Minibinder design against NGG1p interacting factor NIF3

Target, NGG1p interacting factor NIF3: MTELHALVIYSPRTHTEQVLAAIGDAGAGRIGNYSHCSFTTPGTGRFTPEAGARPFLGSTGTPEEVAEDRIECVVEEPLLPRVVAALRAAHPYEEPAFMSWRVEGWRPGPDSNRTG

Starting binder: MSEELSRRILEILIKAVKNNDYGKLKRNLGEVFRREIYGASVEEAIKLLAEARRRAKKEGLEILFKAAISVGVNVYYSESDPEAARRLQEELRR

Structure prediction before any mutation:
Amino acid sequence: MTELHALVIYSPRTHTEQVLAAIGDAGAGRIGNYSHCSFTTPGTGRFTPEAGARPFLGSTGTPEEVAEDRIECVVEEPLLPRVVAALRAAHPYEEPAFMSWRVEGWRPGPDSNRTG
Amino acid sequence: MSEELSRRILEILIKAVKNNDYGKLKRNLGEVFRREIYGASVEEAIKLLAEARRRAKKEGLEILFKAAISVGVNVYYSESDPEAARRLQEELRR
């Protein structure tokens, strides 16, 4: 097992399911024998489009509030580039808000049911 | 539904990666869906998507292809023709 990253994505609620499918298909959220694992929290996204933006919502110069989900998942480091490409393809915003950082993830002990 | 369209889809994907411009990816693929795919029979769309997937796979872009095309299927088919949407999504999973 290589290093793990936490990945956080903010998605308009209308598109959360398609973002989740895309990142899971790319390999996000693999924990043991489970795939597509994630956690979501509803919230409010706030932004103001500036000159040069191509906003999915809103108008240049007008502050916006949007119902969004905060998506959390774990991604193995080698998969992160393709997961990020998938999330960008699936996300409705031209510049989606997301971040990642290295974490110490959960690992089964030597006596766990990991043996094949 | 032509070899030309499958090459065009691949070129759109390659340019998106090269230029780091996924907004343009979505707009250009949306145009392909609106002009070429949505009006074709479901069987023709399946054949096009199968060929486009093979081309994307050869270039290491299959995951990006599936993500981007799945969005287009949902936008253009999920309300208007849910059965077609189901069949097209099944093809993407192959």
């Amino acid at each position: 097992m290589t290093e793990l990253h936490a990945l956080v994505i903010y998605s308009p609620r209308t598109h959360t399911e398609q973002v989740l499918a895309a990142i899971g298909d790319a390999g996000a959220g693999r924990i043991g024998n489970y795939s597509h694992c994630s956690f979501t929290t509803p919230g409010t996204g706030r932004f103001t489009p500036e000159a040069g933006a191509r906003p999915f919502l809103g108008s240049t110069g007008t502050p916006e509030e949007v119902a969004e989900d905060r998506i959390e998942c774990v991604v193995e480091e080698p998969l992160l580039p393709r997961v990020v490409a998938a999330l960008r393809a699936a996300h409705p915003y031209e510049e989606p808000a997301f971040m990642s950082w290295r974490v110490e993830g959960w690992r089964p002990g030597p006596d766990s049911n990991r043996t094949g | 539904m032509s070899e030309e369209l499958s090459r065009r889809i691949l070129e759109i994907l390659i340019k998106a990666v090269k230029n780091n411009d996924y907004g343009k990816l979505k707009r250009n693929l949306g145009e392909v869906f609106r002009r070429e795919i949505y009006g074709a029979s479901v069987e023709e769309a399946i054949k096009l998507l199968a060929e486009a997937r093979r081309r994307a796979k050869k270039e290491g872009l299959e995951i990006l292809f599936k993500a981007a095309i799945s969005v287009g299927v949902n936008v253009y088919y999920s309300e208007s023709d849910p059965e077609a949407a189901r069949r097209l999504q099944e093809e993407l999973r192959r």

All structures and effects on binding described here are computed predictions, not measurements.

Step 1. After V71L, the predicted affinity for the target is higher. The starting design has no reliable placement, whereas the variant settles with L71, on binder helix 4, against target A90, H91 and P92. Leucine reaches one carbon farther than valine and suits a helix better, and either property may help it cover this patch. V71L is kept, and the variant becomes the incumbent, the best design so far.

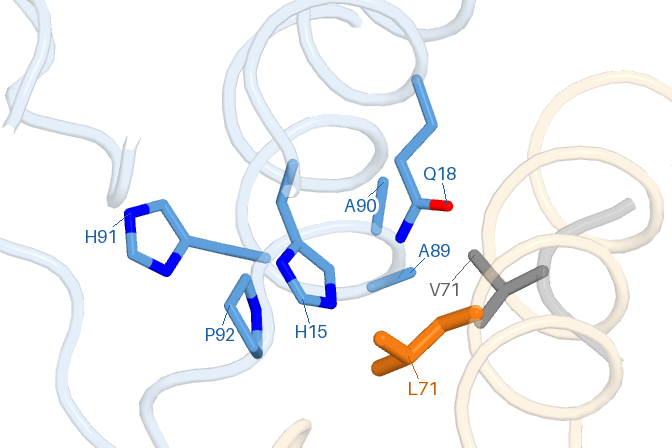
V71L beside target H15, Q18, A89, A90, H91 and P92, with the old side chain in gray, the new one in orange and target residues in blue. These views use one predicted model apiece and draw its polar contacts as dashes; a bond that most other predictions lack is treated as absent in the text.

Step 2. L25I, in helix 2 of the binder, greatly weakens modelled binding. In the incumbent, L25 rests against target A89; with isoleucine, the binder can no longer be placed with confidence. The two residues are equal in size, so shape is the likely cause: isoleucine branches at the beta carbon, right beside the backbone. L25 stays.

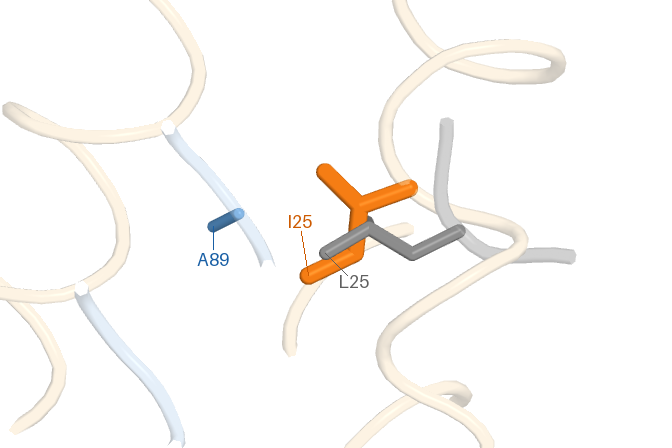
Binder mutation L25I with target A89.

Step 3. Next come L71I and V75E, both on binder helix 4. Predicted affinity for the target: much worse. Beforehand, L71 covers target A90, H91 and P92, while V75 has no lasting contact; afterwards, no dependable complex forms. Altered branching at 71, a new negative charge at 75, or both could be responsible. Neither mutation is kept.

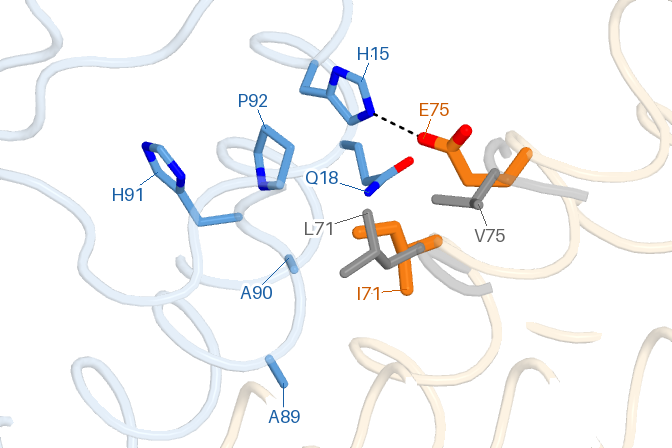
Binder mutations L71I and V75E with target H15, Q18, A89, A90, H91 and P92.

Step 4. In the variant with R27W and A67Y, predicted recognition of the target is far poorer. R27, on binder helix 2, forms a salt bridge with target E94, and A67, on helix 4, fits against target A86 and A90. The variant has no clear docking position. Tryptophan cannot supply the charge, and tyrosine is probably too large for a spot where alanines meet, but this step cannot separate the effects. Both are dropped.

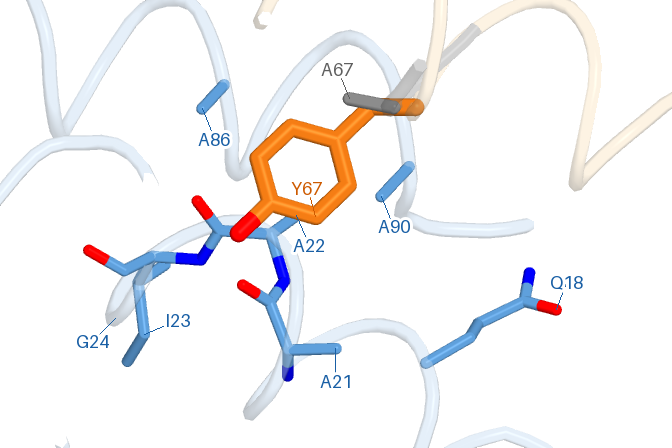
Binder mutation A67Y, overlaid on the earlier design's pose, with target Q18, A21, A22, I23, G24, A86 and A90.

Step 5. For the R27V variant, computed affinity relative to the incumbent falls sharply. Binder R27 pairs with target E94 and also lies against target R54, despite their like charges. With valine, the placement of the whole binder becomes uncertain. The long, charged side chain apparently gives more through its salt bridge and packing than it costs in repulsion. R27 stays.

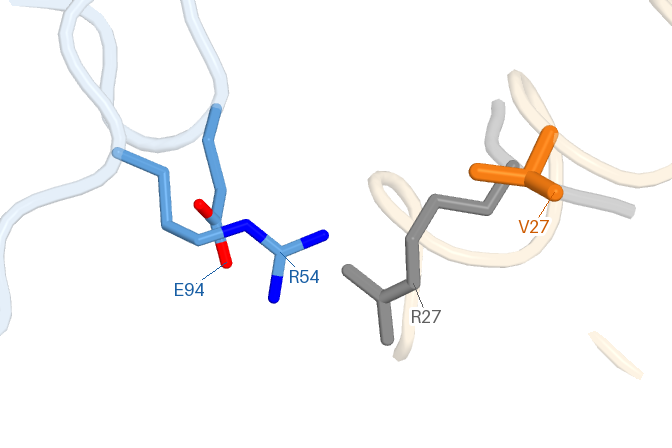
Binder mutation R27V with target R54 and E94.

Step 6. The predicted affinity of the L64I variant, set against the incumbent, comes out ahead. This residue on binder helix 4 touches target A85 both before and after the mutation, and nearby binder A67 gains contact with target A89. The different branching may let the helix sit more snugly on the target's alanine-rich surface. L64I is carried forward.

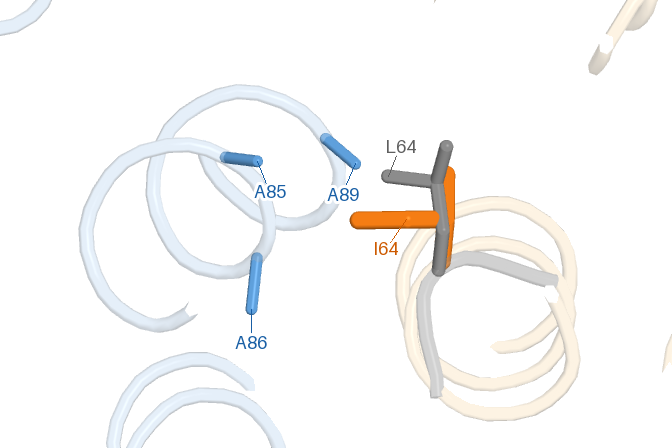
Binder mutation L64I with target A85, A86 and A89.

Step 7. After L71Y, the expected affinity is much lower. The fit of binder L71 against target A90, H91 and P92 gives way to a model with no trustworthy arrangement of the partners. Tyrosine's rigid ring and polar hydroxyl probably fit poorly where leucine sits, which suggests that extra size alone is not what this position needs. L71 stays.

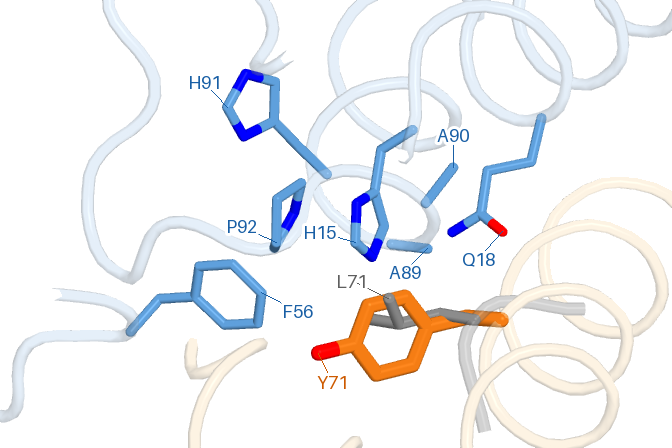
Binder mutation L71Y with target H15, Q18, F56, A89, A90, H91 and P92.

Step 8. Y22I and N74H, made together in the binder, greatly weaken predicted binding. Y22, on helix 2, lies across target A85, R88 and A89. N74, on helix 4, touches target H15 and Q18 and hydrogen-bonds to the latter. The variant finds no convincing position on the target. Isoleucine lacks tyrosine's broad face, and histidine may not reproduce the amide's hydrogen bond, so either could be at fault. Both are discarded.

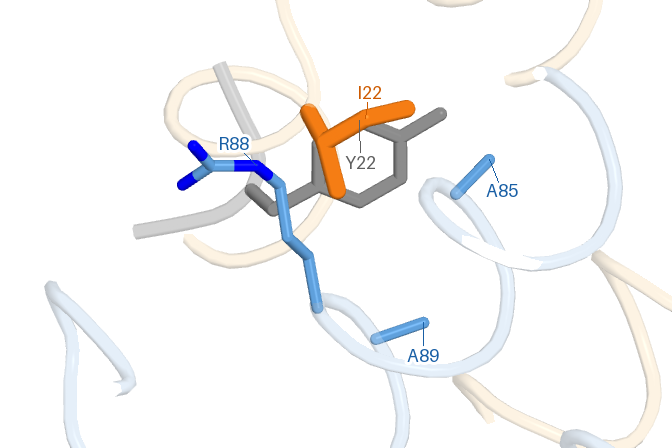
Binder mutation Y22I with target A85, R88 and A89.

Step 9. L25I is tried again, now on a binder carrying I64. Computed affinity for the target: much worse. As in step 2, replacing the leucine that meets target A89 leaves the complex poorly defined. The same exchange is favorable at binder position 64, so the choice between these isomers seems to depend on local geometry. L25 is retained.

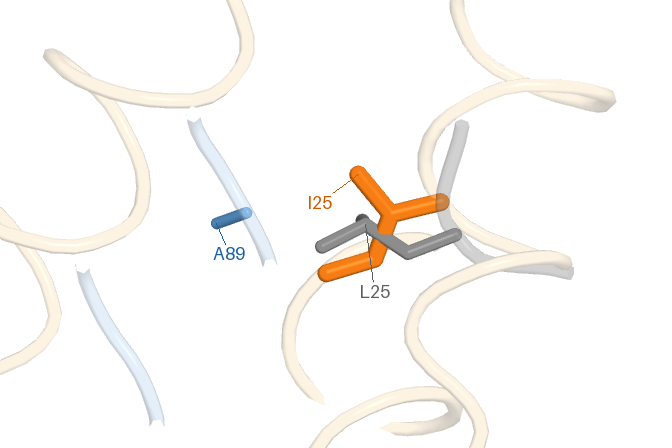
Binder mutation L25I beside target A89.

Step 10. In the variant with S6A and G72Q, modelled recognition of the target is better. Neither position 6, on binder helix 1, nor position 72, on helix 4, has a persistent target contact before or after, and binder N20 loses its hydrogen bond to target R88. The contacts do not explain the gain. Both new residues favor helices more than those they replace and may steady the fold, though neither can be credited alone. Both are carried forward.

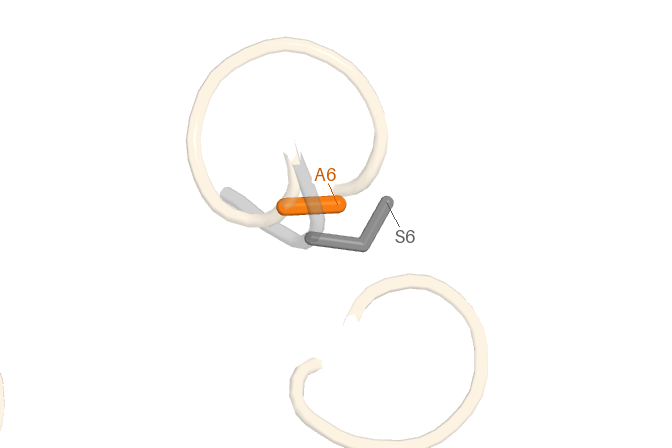
Binder mutation S6A, with no target residue near enough to draw.

Step 11. For the I14E variant, predicted affinity relative to the incumbent falls. Neither residue at this position on binder helix 1 engages the target consistently. Elsewhere, hydrogen bonds appear from binder N20 to target R88 and from binder N74 to the backbone of target T14, so the contacts do not account for the decline. A charge in place of a hydrophobic side chain may disturb the binder's own packing. I14 stays.

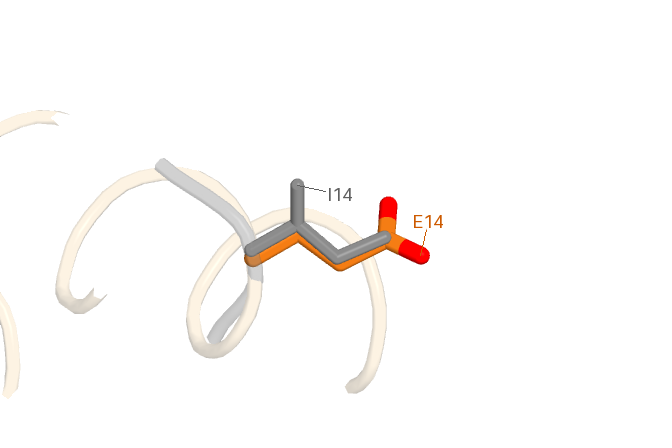
Binder mutation I14E, with no target residue within drawing range.

Step 12. The computed affinity of the V75N variant, set against the incumbent, comes out ahead. V75, on binder helix 4, has no regular partner on the target, whereas N75 hydrogen-bonds to target H15. Binder N20 also gains side-chain and backbone hydrogen bonds to target R88, and binder N74 bonds to the backbone of target T14. Similar gains at N20 and N74 accompany a decline in step 11, so the new amide's bond to histidine is the likelier explanation. V75N is kept.

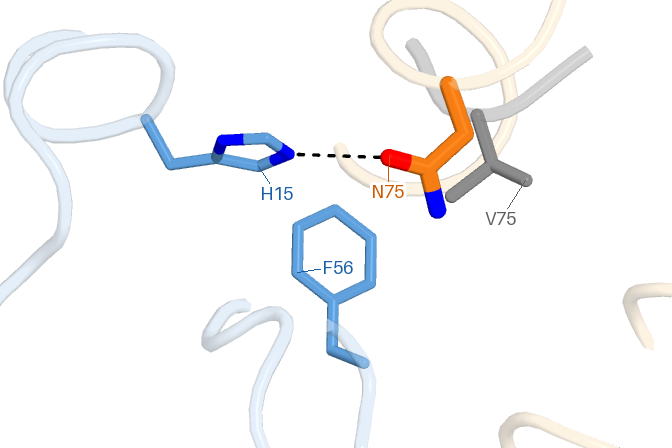
Binder mutation V75N with target H15 and F56.

Step 13. After K57A, the predicted affinity is about the same. The position lies on binder helix 3, and neither lysine nor alanine makes sustained contact with the target. The long side chain and its charge appear to matter little to the interface. The incumbent keeps K57.

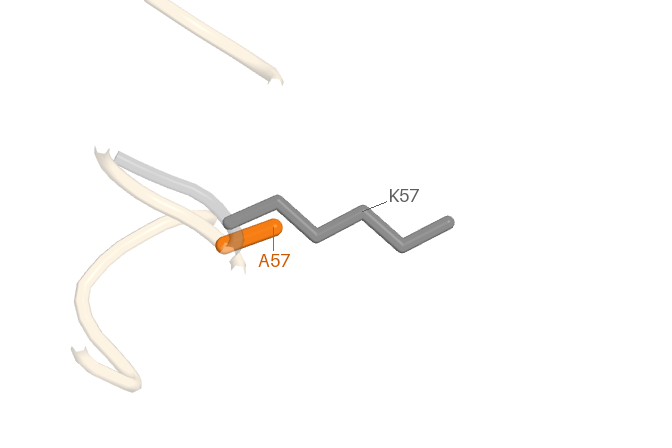
Binder mutation K57A, with no target residue close enough to show.

Step 14. A85Y, in helix 5 of the binder, leaves modelled binding essentially as it is. Binder A85 has no stable contact with the target, and tyrosine creates none. An aromatic ring presumably adds little without a target surface to lie against. The mutation is not kept.

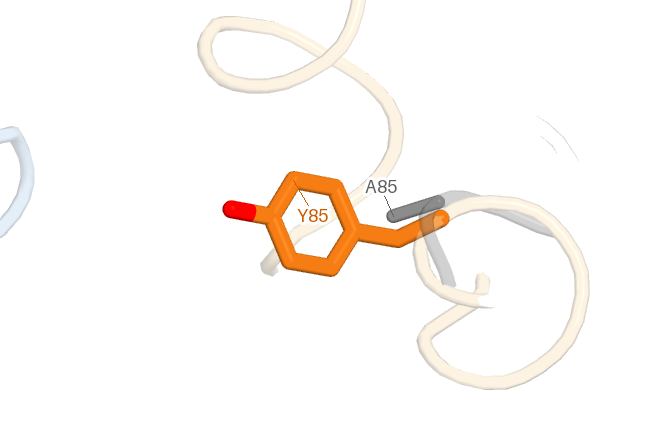
Binder mutation A85Y, with no target residue near enough to appear.

Step 15. The mutation is R35E, on binder helix 2. Expected affinity for the target: roughly maintained. Neither arginine nor glutamate holds a target contact here. That probably explains why this position tolerates a charge reversal while R27, on the same helix but paired with target E94, is sensitive to replacement. R35 stays.

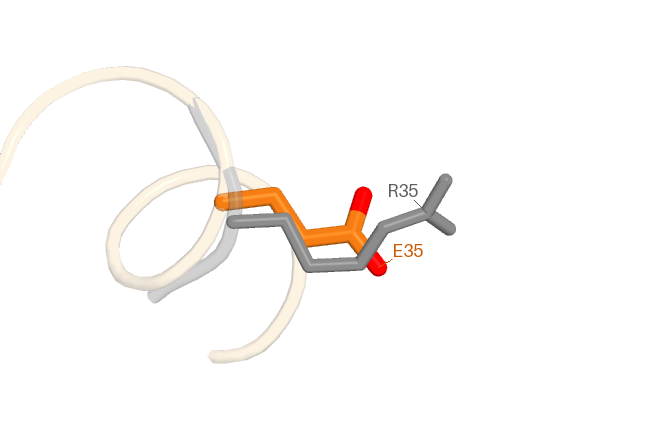
Binder mutation R35E, with the target too distant to draw.

Step 16. In the L71I variant, predicted recognition of the target is far poorer. The binder still docks, and I71 still meets target A90 and P92, but it trades target H91 for H15. Hydrogen bonds are lost from binder K26 to the backbone of target Y93, from binder N74 to the backbone of target T14, and from binder N75 to target H15. Beta branching may shift the binder enough to disrupt these bonds, a reading consistent with valine's poor showing at this position. L71 stays.

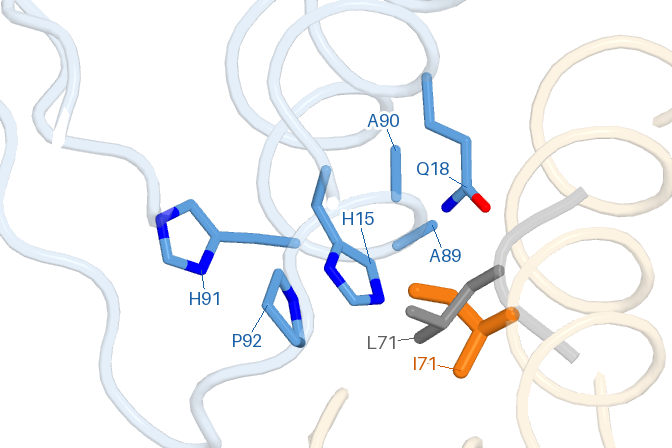
Binder mutation L71I with target H15, Q18, A89, A90, H91 and P92.

The best design overall is the incumbent from step 12, carrying S6A, L64I, V71L, G72Q and V75N. Its interface is modelled with confidence, and its predicted binding is far better than that of the starting design.

Final binder: MSEELARRILEILIKAVKNNDYGKLKRNLGEVFRREIYGASVEEAIKLLAEARRRAKKEGLEIIFKAAISLQVNNYYSESDPEAARRLQEELRR

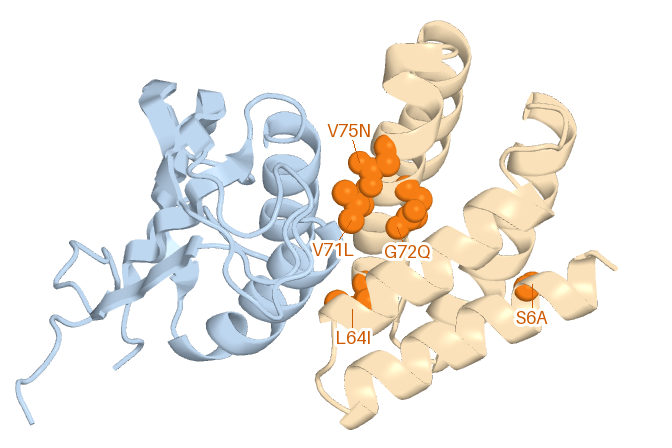
The whole final complex, with the target in pale blue, the binder in pale orange and side chains that differ from the start as orange spheres.

The predictions favor a binder whose helices 2 and 4 fit closely over the target's alanine-rich stretch from A85 to A90 and the loop that follows. Binder position 71 does best with leucine against target A90, H91 and P92. Leucine is also preferred at binder position 25, against target A89, while isoleucine is preferred at 64, against target A85. Binder Y22 and A67 complete this surface. They appear to call for a broad ring and a small side chain respectively, although each is only changed alongside another mutation.

Around that center, the models favor polar partners: arginine at binder position 27 for target E94, asparagine at 75 for target H15, and probably asparagine at 74 for target Q18 and the T14 backbone. In the final model, binder N20 also bonds to target R88, binder K26 to the backbone of target R88, H91 and Y93, and binder K66 pairs with target D25, while binder I63 rests on target A26 and R82. No step tests those positions.

The predictions argue against valine, isoleucine or tyrosine at binder position 71, isoleucine at 25, a hydrophobic replacement for R27, and glutamate at 14. Away from the interface, they favor the helix-friendly pair of A6 and Q72 and show little response to the mutations tried at binder positions 35, 57 and 85.